Designing a nanobody against a DUF3630 family protein

The target is a DUF3630 family protein from Pseudomonadota: MAKTYLFLKPSELPLSASDLSAESVSPIGAEEVATCLKQALPSLAWSSPTEASGETENGWVEFSQPGEGSTRSLALRCSLRSDYSSLVQSLCDRFGWVAFDQTPMMFQPHRIPTAV

The starting nanobody, numbered sequentially like the target: QVQLVESGGGLVQPGGSLRLSCAASGSPISDYNIGWYRQAPGKQRELVAHITTSGSTIYADSVKGRFTISRDNAKNTVYLQMNSLKPEDTAVYYCNEGFYLNVGGRYFVFPLQGSWGQGTQVTVSS

Computed backbone of the complex, before any changes:
């Protein structure tokens, strides 16, 4: 009942989907994610250093980073009933992240999302 | 948010079998892609097997042909059947909700919950 976007921090941009690998992405630390999301979405409520949620103009969002130690991705969980693609694109543009939805469509900074 | 609890680990001789359980509460497990991961001492956590909501499966090369992941939505549980166990399978096993990505026939699975369970210890030793 929810849509999920997965964000990754590429070592180089633009990232070709064919180059996606453990070497082409770098970990995103919880402090970096928190700094970025507090800048872009200051109204989010943080229930832990790696979990935040709240209302945006696109609707309700829930962000999380899995794990202990190094974190390799950021997940956004949101409603199927609203379009969050502009929010996802703006985060990619702003912070140099790439993102995937579940179809998958690939988002990256300053490029139109593409099916991959 | 679904809560997941691992069980079924134990001590077993090489060549033996175990079945691990990933029991869900708070939500129907039928809504989630689920992965099994393992972590040996001093090593990073690695994906072992993954099952989607539609029943599609992925296995690490090191376990193909020996391990089987399966889903029982009526029991709200995902299983990992481990056969032909080897000492290198010794680890703590964890389950987690997963994000499944297929890019050009290459599969990637990422864990989605920020908190991992306590896991279940599997020890393969003669």
């Amino acid at each position: 009942m929810a849509k999920t976007y997965l964000f990754l921090k590429p070592s180089e941009l633009p990232l070709s989907a064919s180059d996606l690998s453990a070497e082409s992405v770098s970990p995103i630390g919880a402090e970096e994610v928190a700094t970025c999301l507090k800048q872009a979405l200051p109204s989010l409520a943080w229930s832990s250093p790696t979990e935040a949620s709240g209302e945006t103009e696109n609707g309700w969002v829930e962000f999380s980073q899995p794990g202990e130690g190094s974190t390799r991705s950021l997940a956004l969980r949101c409603s199927l009933r609203s379009d969050y693609s502009s929010l996802v694109q703006s985060l990619c543009d702003r912070f140099g992240w790439v993102a995937f939805d579940q179809t998958p469509m690939m988002f990256q900074p300053h490029r139109i999302p593409t099916a991959v | 948010q679904v809560q997941l609890v691992e069980s079924g680990g134990g001590l077993v001789q090489p060549g033996g079998s175990l079945r691990l359980s990933c029991a869900a509460s708070g939500s129907p497990i039928s809504d989630y892609n689920i992965g099994w991961y393992r972590q040996a001492p001093g090593k990073q956590r690695e994906l072992v097997a993954h099952i989607t909501t539609s029943g599609s499966t992925i296995y690490a090369d090191s376990v193909k042909g020996r391990f089987t992941i399966s889903r029982d939505n009526a029991k709200n549980t995902v299983y990992l059947q481990m056969n032909s166990l080897k000492p290198e399978d010794t680890a703590v096993y964890y389950c987690n909700e997963g994000f499944y990505l297929n890019v050009g026939g290459r599969y990637f699975v990422f864990p989605l919950q920020g908190s991992w369970g306590q896991g279940t210890q599997v020890t393969v030793s003669s």

All structures and binding outcomes here are model predictions, not measurements.

Is it correct to say that a binder with L112->G and Q113->P, both in CDR3, outperforms the starting sequence? No, it is predicted to underperform, and both substitutions are dropped. L112 lies against target T4 and makes a backbone hydrogen bond to target S64, whereas glycine only brushes target P66 and A75. Proline reaches target R77, but apparently cannot make up for the lost anchor.

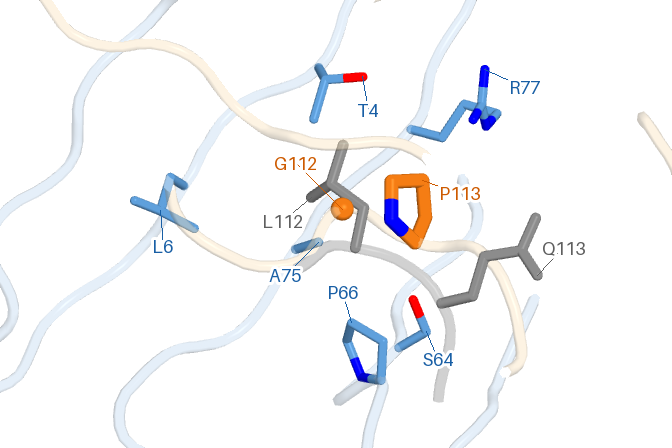
L112->G and Q113->P beside target T4, S64, P66 and R77, with old side chains gray, new ones orange and target residues blue. Each close-up shows one of several predicted models, with close polar atoms joined by dashes; the text counts only contacts that most of the models share.

How do V103->I and Q113->W affect recognition of the target? Predicted recognition improves, and this variant becomes the parent sequence. Isoleucine keeps valine's contact with target A17 and extends to target F100. Where glutamine grazed target P66, tryptophan rests against target S64 and R77. Binder G114 gains a backbone hydrogen bond with target Q65, though framework R45 loses its salt bridge to target E68. Either larger side chain may help by burying more surface.

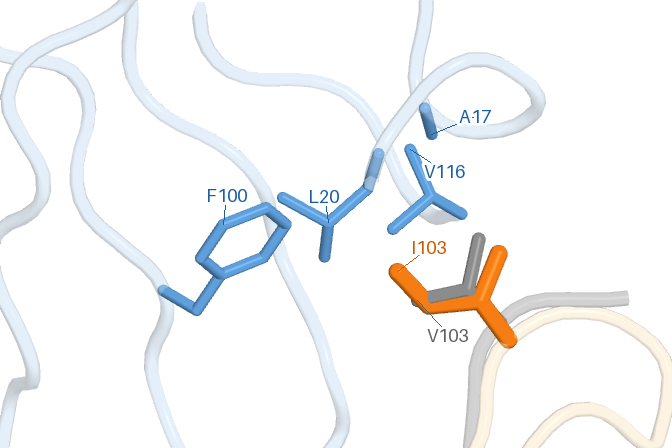
V103->I near target A17, L20, F100 and V116.

How should we characterise the next step, N102->D with L112->I? It is favourable: modelled binding improves, and both substitutions join the parent sequence. Binder residue 102 only skims target P104 in either form. Isoleucine keeps the backbone bond to target S64 while trading target T4 for A75. The branched side chain may fit better here, but the pair shares the credit.

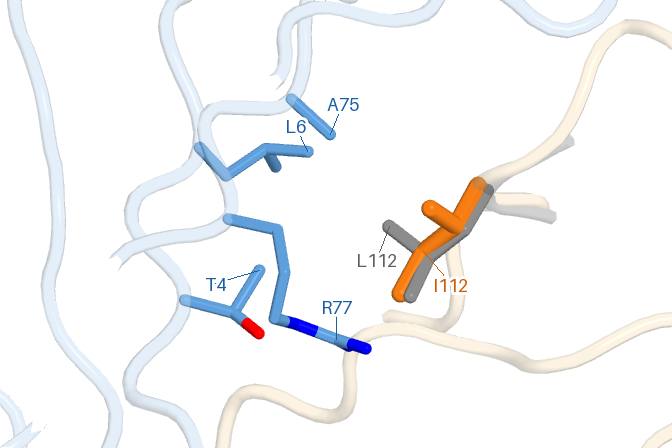
L112->I among target T4, L6, A75 and R77.

Good or bad for binding: R106->H with I112->D? Very bad, by prediction, and the parent sequence stays. The model cannot place this variant reliably, so its contacts are unknown. R106 had hydrogen-bonded to the backbone of target S18 and L20, a reach histidine probably lacks. Aspartate would put a charge where isoleucine met the nonpolar target A75.

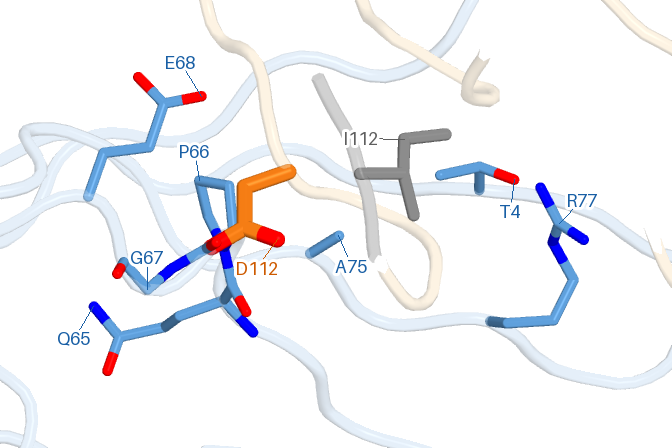
I112->D near target T4, A75 and R77, with the variant laid onto the earlier design's pose.

Do L101->F and S115->T cost us anything? Yes, some predicted binding is lost, so neither is kept. Phenylalanine retains leucine's contacts with target F100 and P104 and adds target L20, while threonine preserves serine's hydrogen bonds to target E51. Binder I103 gains target V116, but binder W116 loses its bond to the backbone of target P66. These mixed changes do not clearly explain the decline.

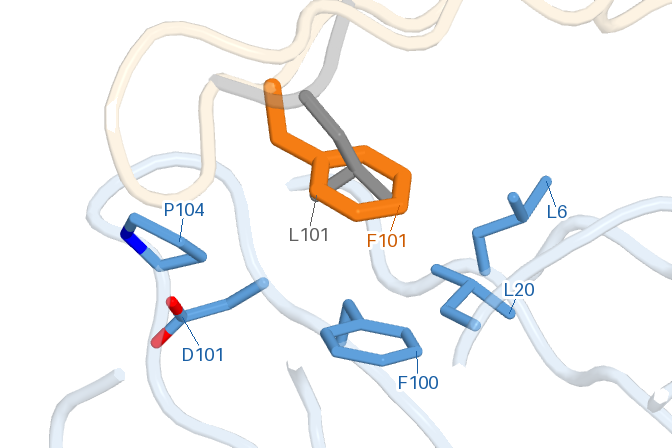
L101->F beside target L20, F100 and P104.

Does a variant with G104->D and S115->I outperform the parent sequence? No, it underperforms in the model and is set aside. Binder residue 104 stays at the fringe of target V116. Isoleucine leans on target E51 without serine's backbone and side-chain hydrogen bonds, and binder W116 again loses its bond to target P66. A hydrocarbon is probably a poor partner for that carboxylate.

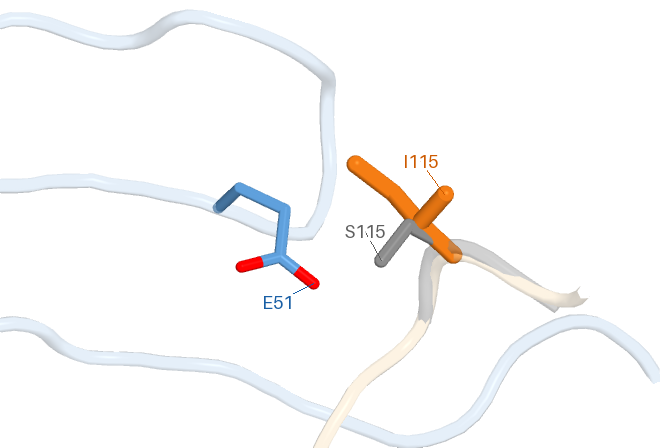
S115->I next to target E51.

What do F99->W and R106->L do to recognition? Predicted recognition suffers badly, with no trustworthy binding arrangement, and both are discarded. F99 nestles among target T4, Y5, L6, F100, D101 and Q102, where tryptophan may be too large. Leucine's side chain cannot donate arginine's hydrogen bonds to the target backbone. Either could be responsible.

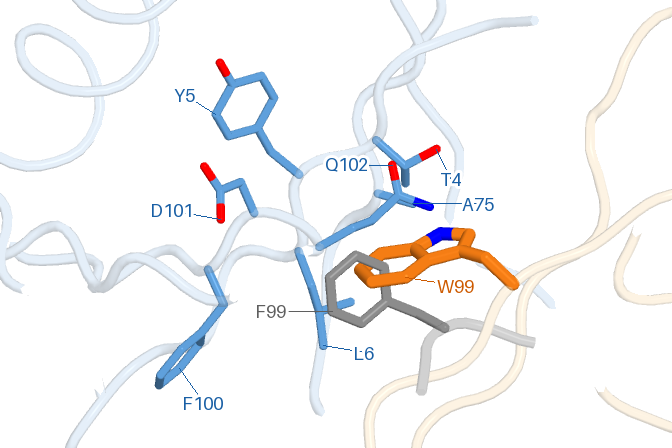
F99->W among target T4, Y5, L6, F100, D101 and Q102.

How would we describe the effect of F99->M with W113->H? It is unfavourable: computed binding weakens, and the parent sequence stands. Methionine keeps most of phenylalanine's neighbours but loses target F100. Histidine gives up target R77 and only brushes the area around target S64. Binder L101 also leaves target P104, and binder G114 loses its bonds to target E51 and S64. Both sites seem to benefit from a broad aromatic face.

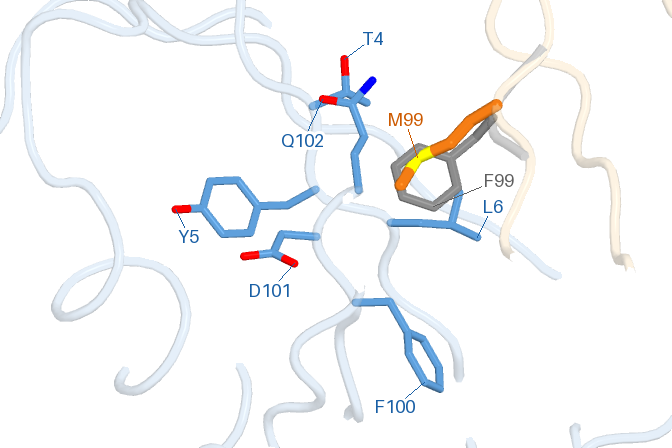
F99->M among target T4, Y5, L6, F100, D101 and Q102.

Are F99->Y and F110->Y good or bad for binding? Very bad, according to the model, and neither is carried forward. Y99 gains hydrogen bonds to the backbone of target F100 and D101 but loses close packing with them and with target Y5. Y110 meets target L6, L8 and S73 just as phenylalanine did. Burying hydroxyls in these largely nonpolar surroundings may cost more than the new bonds repay.

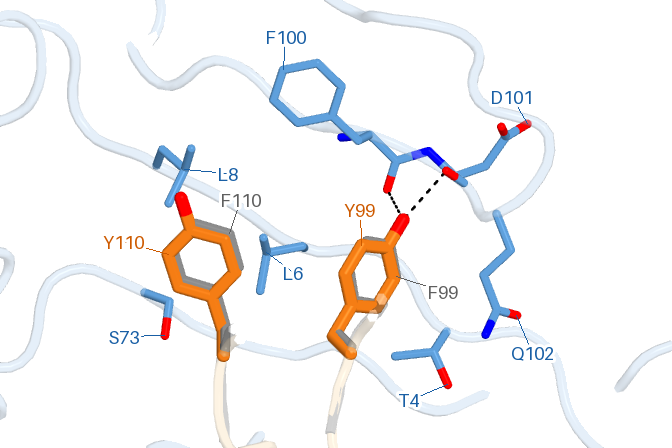
F99->Y and F110->Y with target T4, L6, L8, S73, F100, D101 and Q102.

Is there a cost to G98->D with G104->K? No, they gain predicted binding, and both enter the parent sequence. Binder residue 98 has no lasting contact with the target before or after, and lysine, like glycine, only grazes target V116. Neighbouring binder I103 does settle against V116. Replacing flexible glycines might steady the loop, but the contacts explain little of the gain.

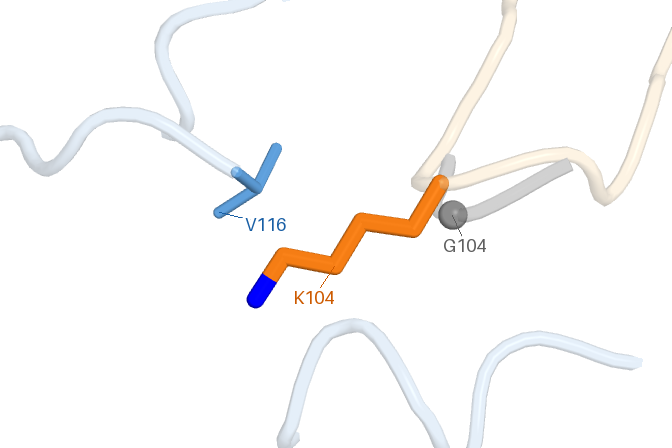
G104->K near target V116.

Is it correct to say that G114->Y with S115->K outperforms the parent sequence? No, it is predicted to fall far short and is dropped. Tyrosine keeps the backbone bond with target Q65 and touches target P66, but loses glycine's bonds to target E51 and S64. Lysine fails to hold target E51, despite its opposite charge. New bonds from binder N33 and Y100 to target Q102 do not rescue the variant, suggesting that close backbone fit matters more.

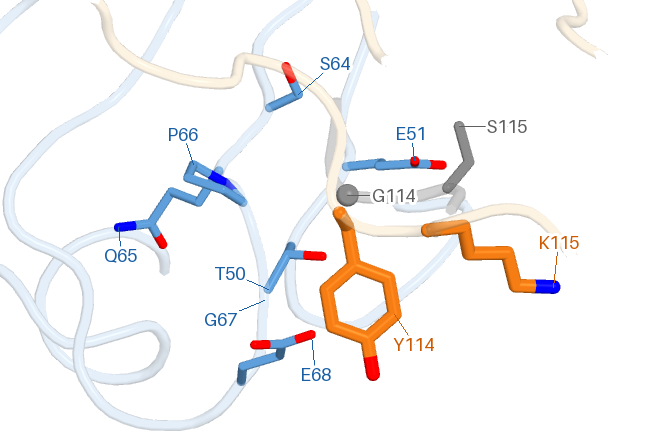
G114->Y and S115->K near target E51, S64, Q65 and P66.

How does recognition respond to W113->M and G114->E? It suffers greatly in the prediction, so the parent sequence remains. Methionine abandons target S64 and R77 and merely skims target P66. Glutamate swaps glycine's bonds for others with target T50 and G67, and sits near the like-charged target E51, which binder S115 releases. Repulsion may compound the loss of the tryptophan.

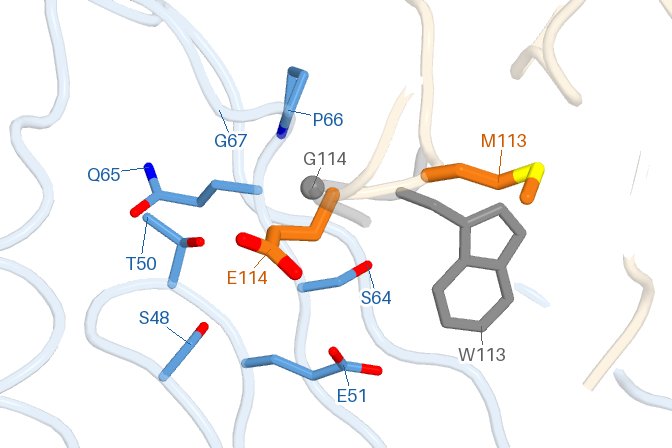
G114->E and W113->M near target T50, E51, S64, P66 and G67.

What is the effect of I112->V with G114->A? It is strongly unfavourable for modelled binding, and both are left behind. Valine keeps the backbone bond to target S64 but shifts from target A75 to T4. Alanine also bonds to S64, yet only presses against target E51 and Q65, where glycine made backbone hydrogen bonds. Even a methyl group may be too much at binder position 114, though the valine could contribute.

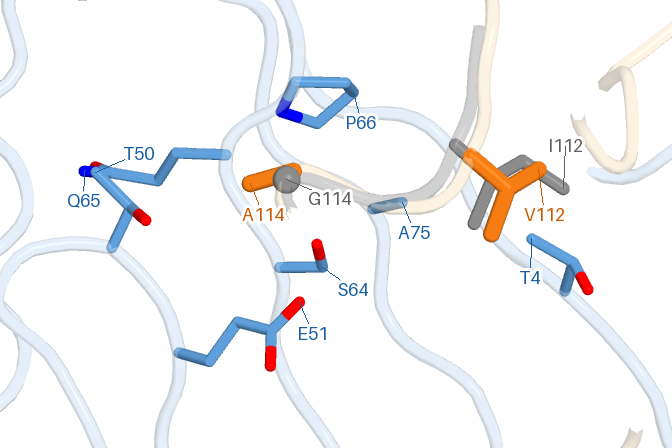
G114->A and I112->V near target T4, E51, S64, Q65 and A75.

Good or bad: R106->S with P111->I? Bad for predicted binding, and the step is not kept. Serine loses arginine's hydrogen bonds to the backbone of target A17, S18 and L20, presumably because it is too short. Isoleucine touches target P66 as proline did, but binder G114 lets go of target E51 and S64, perhaps because proline helped shape the loop.

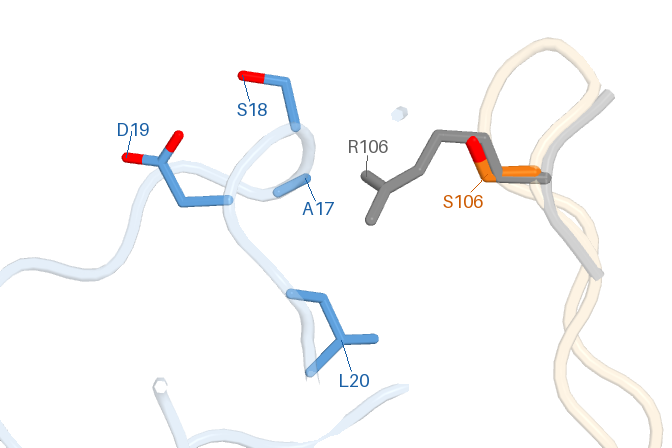
R106->S beside target A17, S18, D19 and L20.

Do we give anything up with F110->I and I112->T? Yes, a great deal of predicted binding, so the parent sequence is unchanged. I110 retains target L6 but not L8 or S73. T112 keeps isoleucine's contacts with target S64 and A75, though it is more polar. Binder R106, G114 and W116 also shed hydrogen bonds, so poorer nonpolar coverage may unsettle the wider loop.

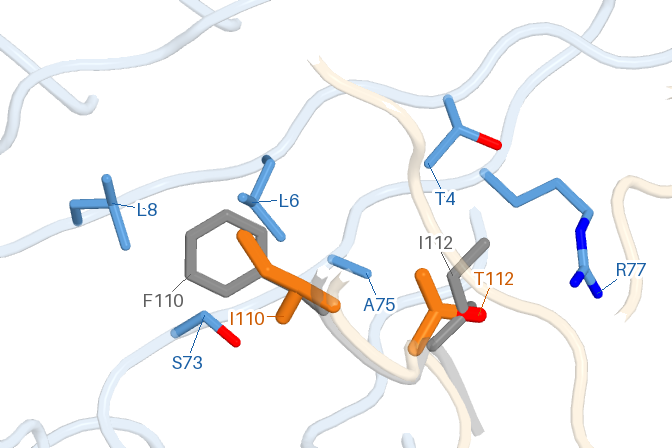
F110->I and I112->T near target L6, L8, S73 and A75.

Does L101->F with I103->N outperform the parent sequence? No, it is computed to underperform by a wide margin and is discarded. Phenylalanine keeps target F100 and P104, but asparagine leaves target A17, F100 and V116 for L20. That nonpolar patch probably suits an amide poorly. However, L101->F also featured in an earlier decline, so asparagine cannot take all the blame.

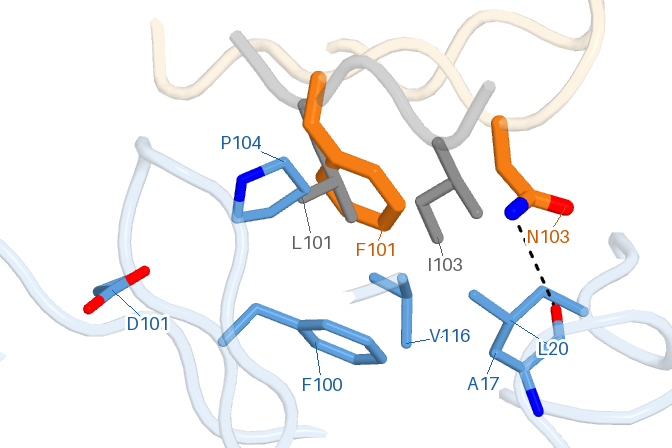
L101->F and I103->N near target A17, L20, F100, P104 and V116.

How well is the target recognised with W113->Q and G114->Q? Much less well, the model predicts, and neither is retained. Q113 loses target S64 and R77, just brushing target Q65 and P66. Q114 bonds to target T50 and G67 in place of glycine's partners, much as glutamate did. Since glutamine is neutral, repulsion alone is unlikely to explain the earlier loss; both variants remove the tryptophan and the glycine.

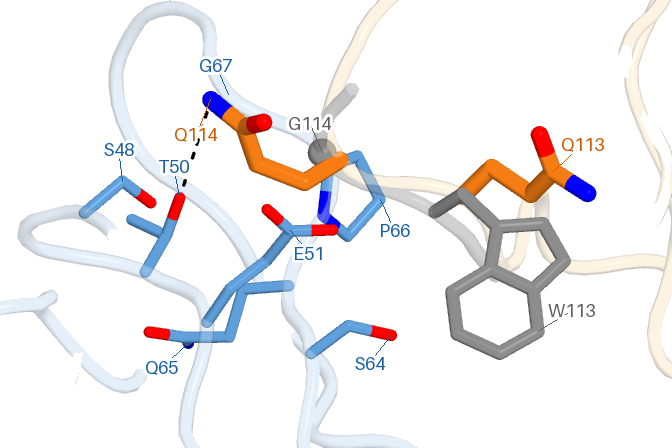
G114->Q and W113->Q near target T50, E51, S64, Q65, P66 and G67.

The best design carries G98->D, N102->D, V103->I, G104->K, L112->I and Q113->W. It is predicted to bind far better than the starting nanobody, with a confidently modelled interface: QVQLVESGGGLVQPGGSLRLSCAASGSPISDYNIGWYRQAPGKQRELVAHITTSGSTIYADSVKGRFTISRDNAKNTVYLQMNSLKPEDTAVYYCNEDFYLDIKGRYFVFPIWGSWGQGTQVTVSS

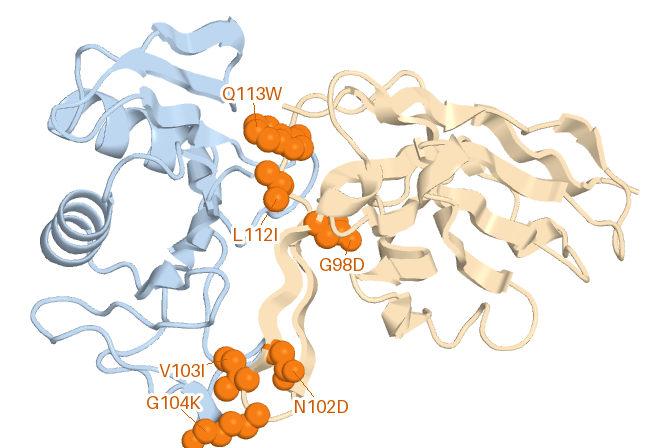
The whole final complex, with the target pale blue, the binder pale orange and side chains that differ from the start as orange spheres.

What does this target want from a binder? Because substitutions came in pairs, preferences at single positions are inferences. The predictions favour a CDR3 that covers the target's nonpolar surface: phenylalanine at 99 against target T4 to L6 and F100 to Q102, leucine at 101 against target F100 and P104, isoleucine at 103 against target A17, F100 and V116, and phenylalanine at 110 against target L6, L8 and S73. Binder F108 and P111 add contacts with target L20 and P66, respectively.

They also favour isoleucine at 112 by target A75, tryptophan at 113 against target S64 and R77, glycine at 114 for backbone bonds to target E51, S64 and Q65, and serine at 115 for bonds to target E51. Binder R106 supplies a long hydrogen-bond donor for the backbone of target A17, S18 and L20. Binder E97, never varied, pairs with target R77, and binder W116 bonds to the backbone of target P66.

The predictions argue against any tested side chain at binder position 114, replacing R106 or W113, resizing F99, and putting polar groups at 99, 103, 110 or 112. The added charges that are carried forward sit at 98, 102 and 104, where the binder has little or no contact with the target.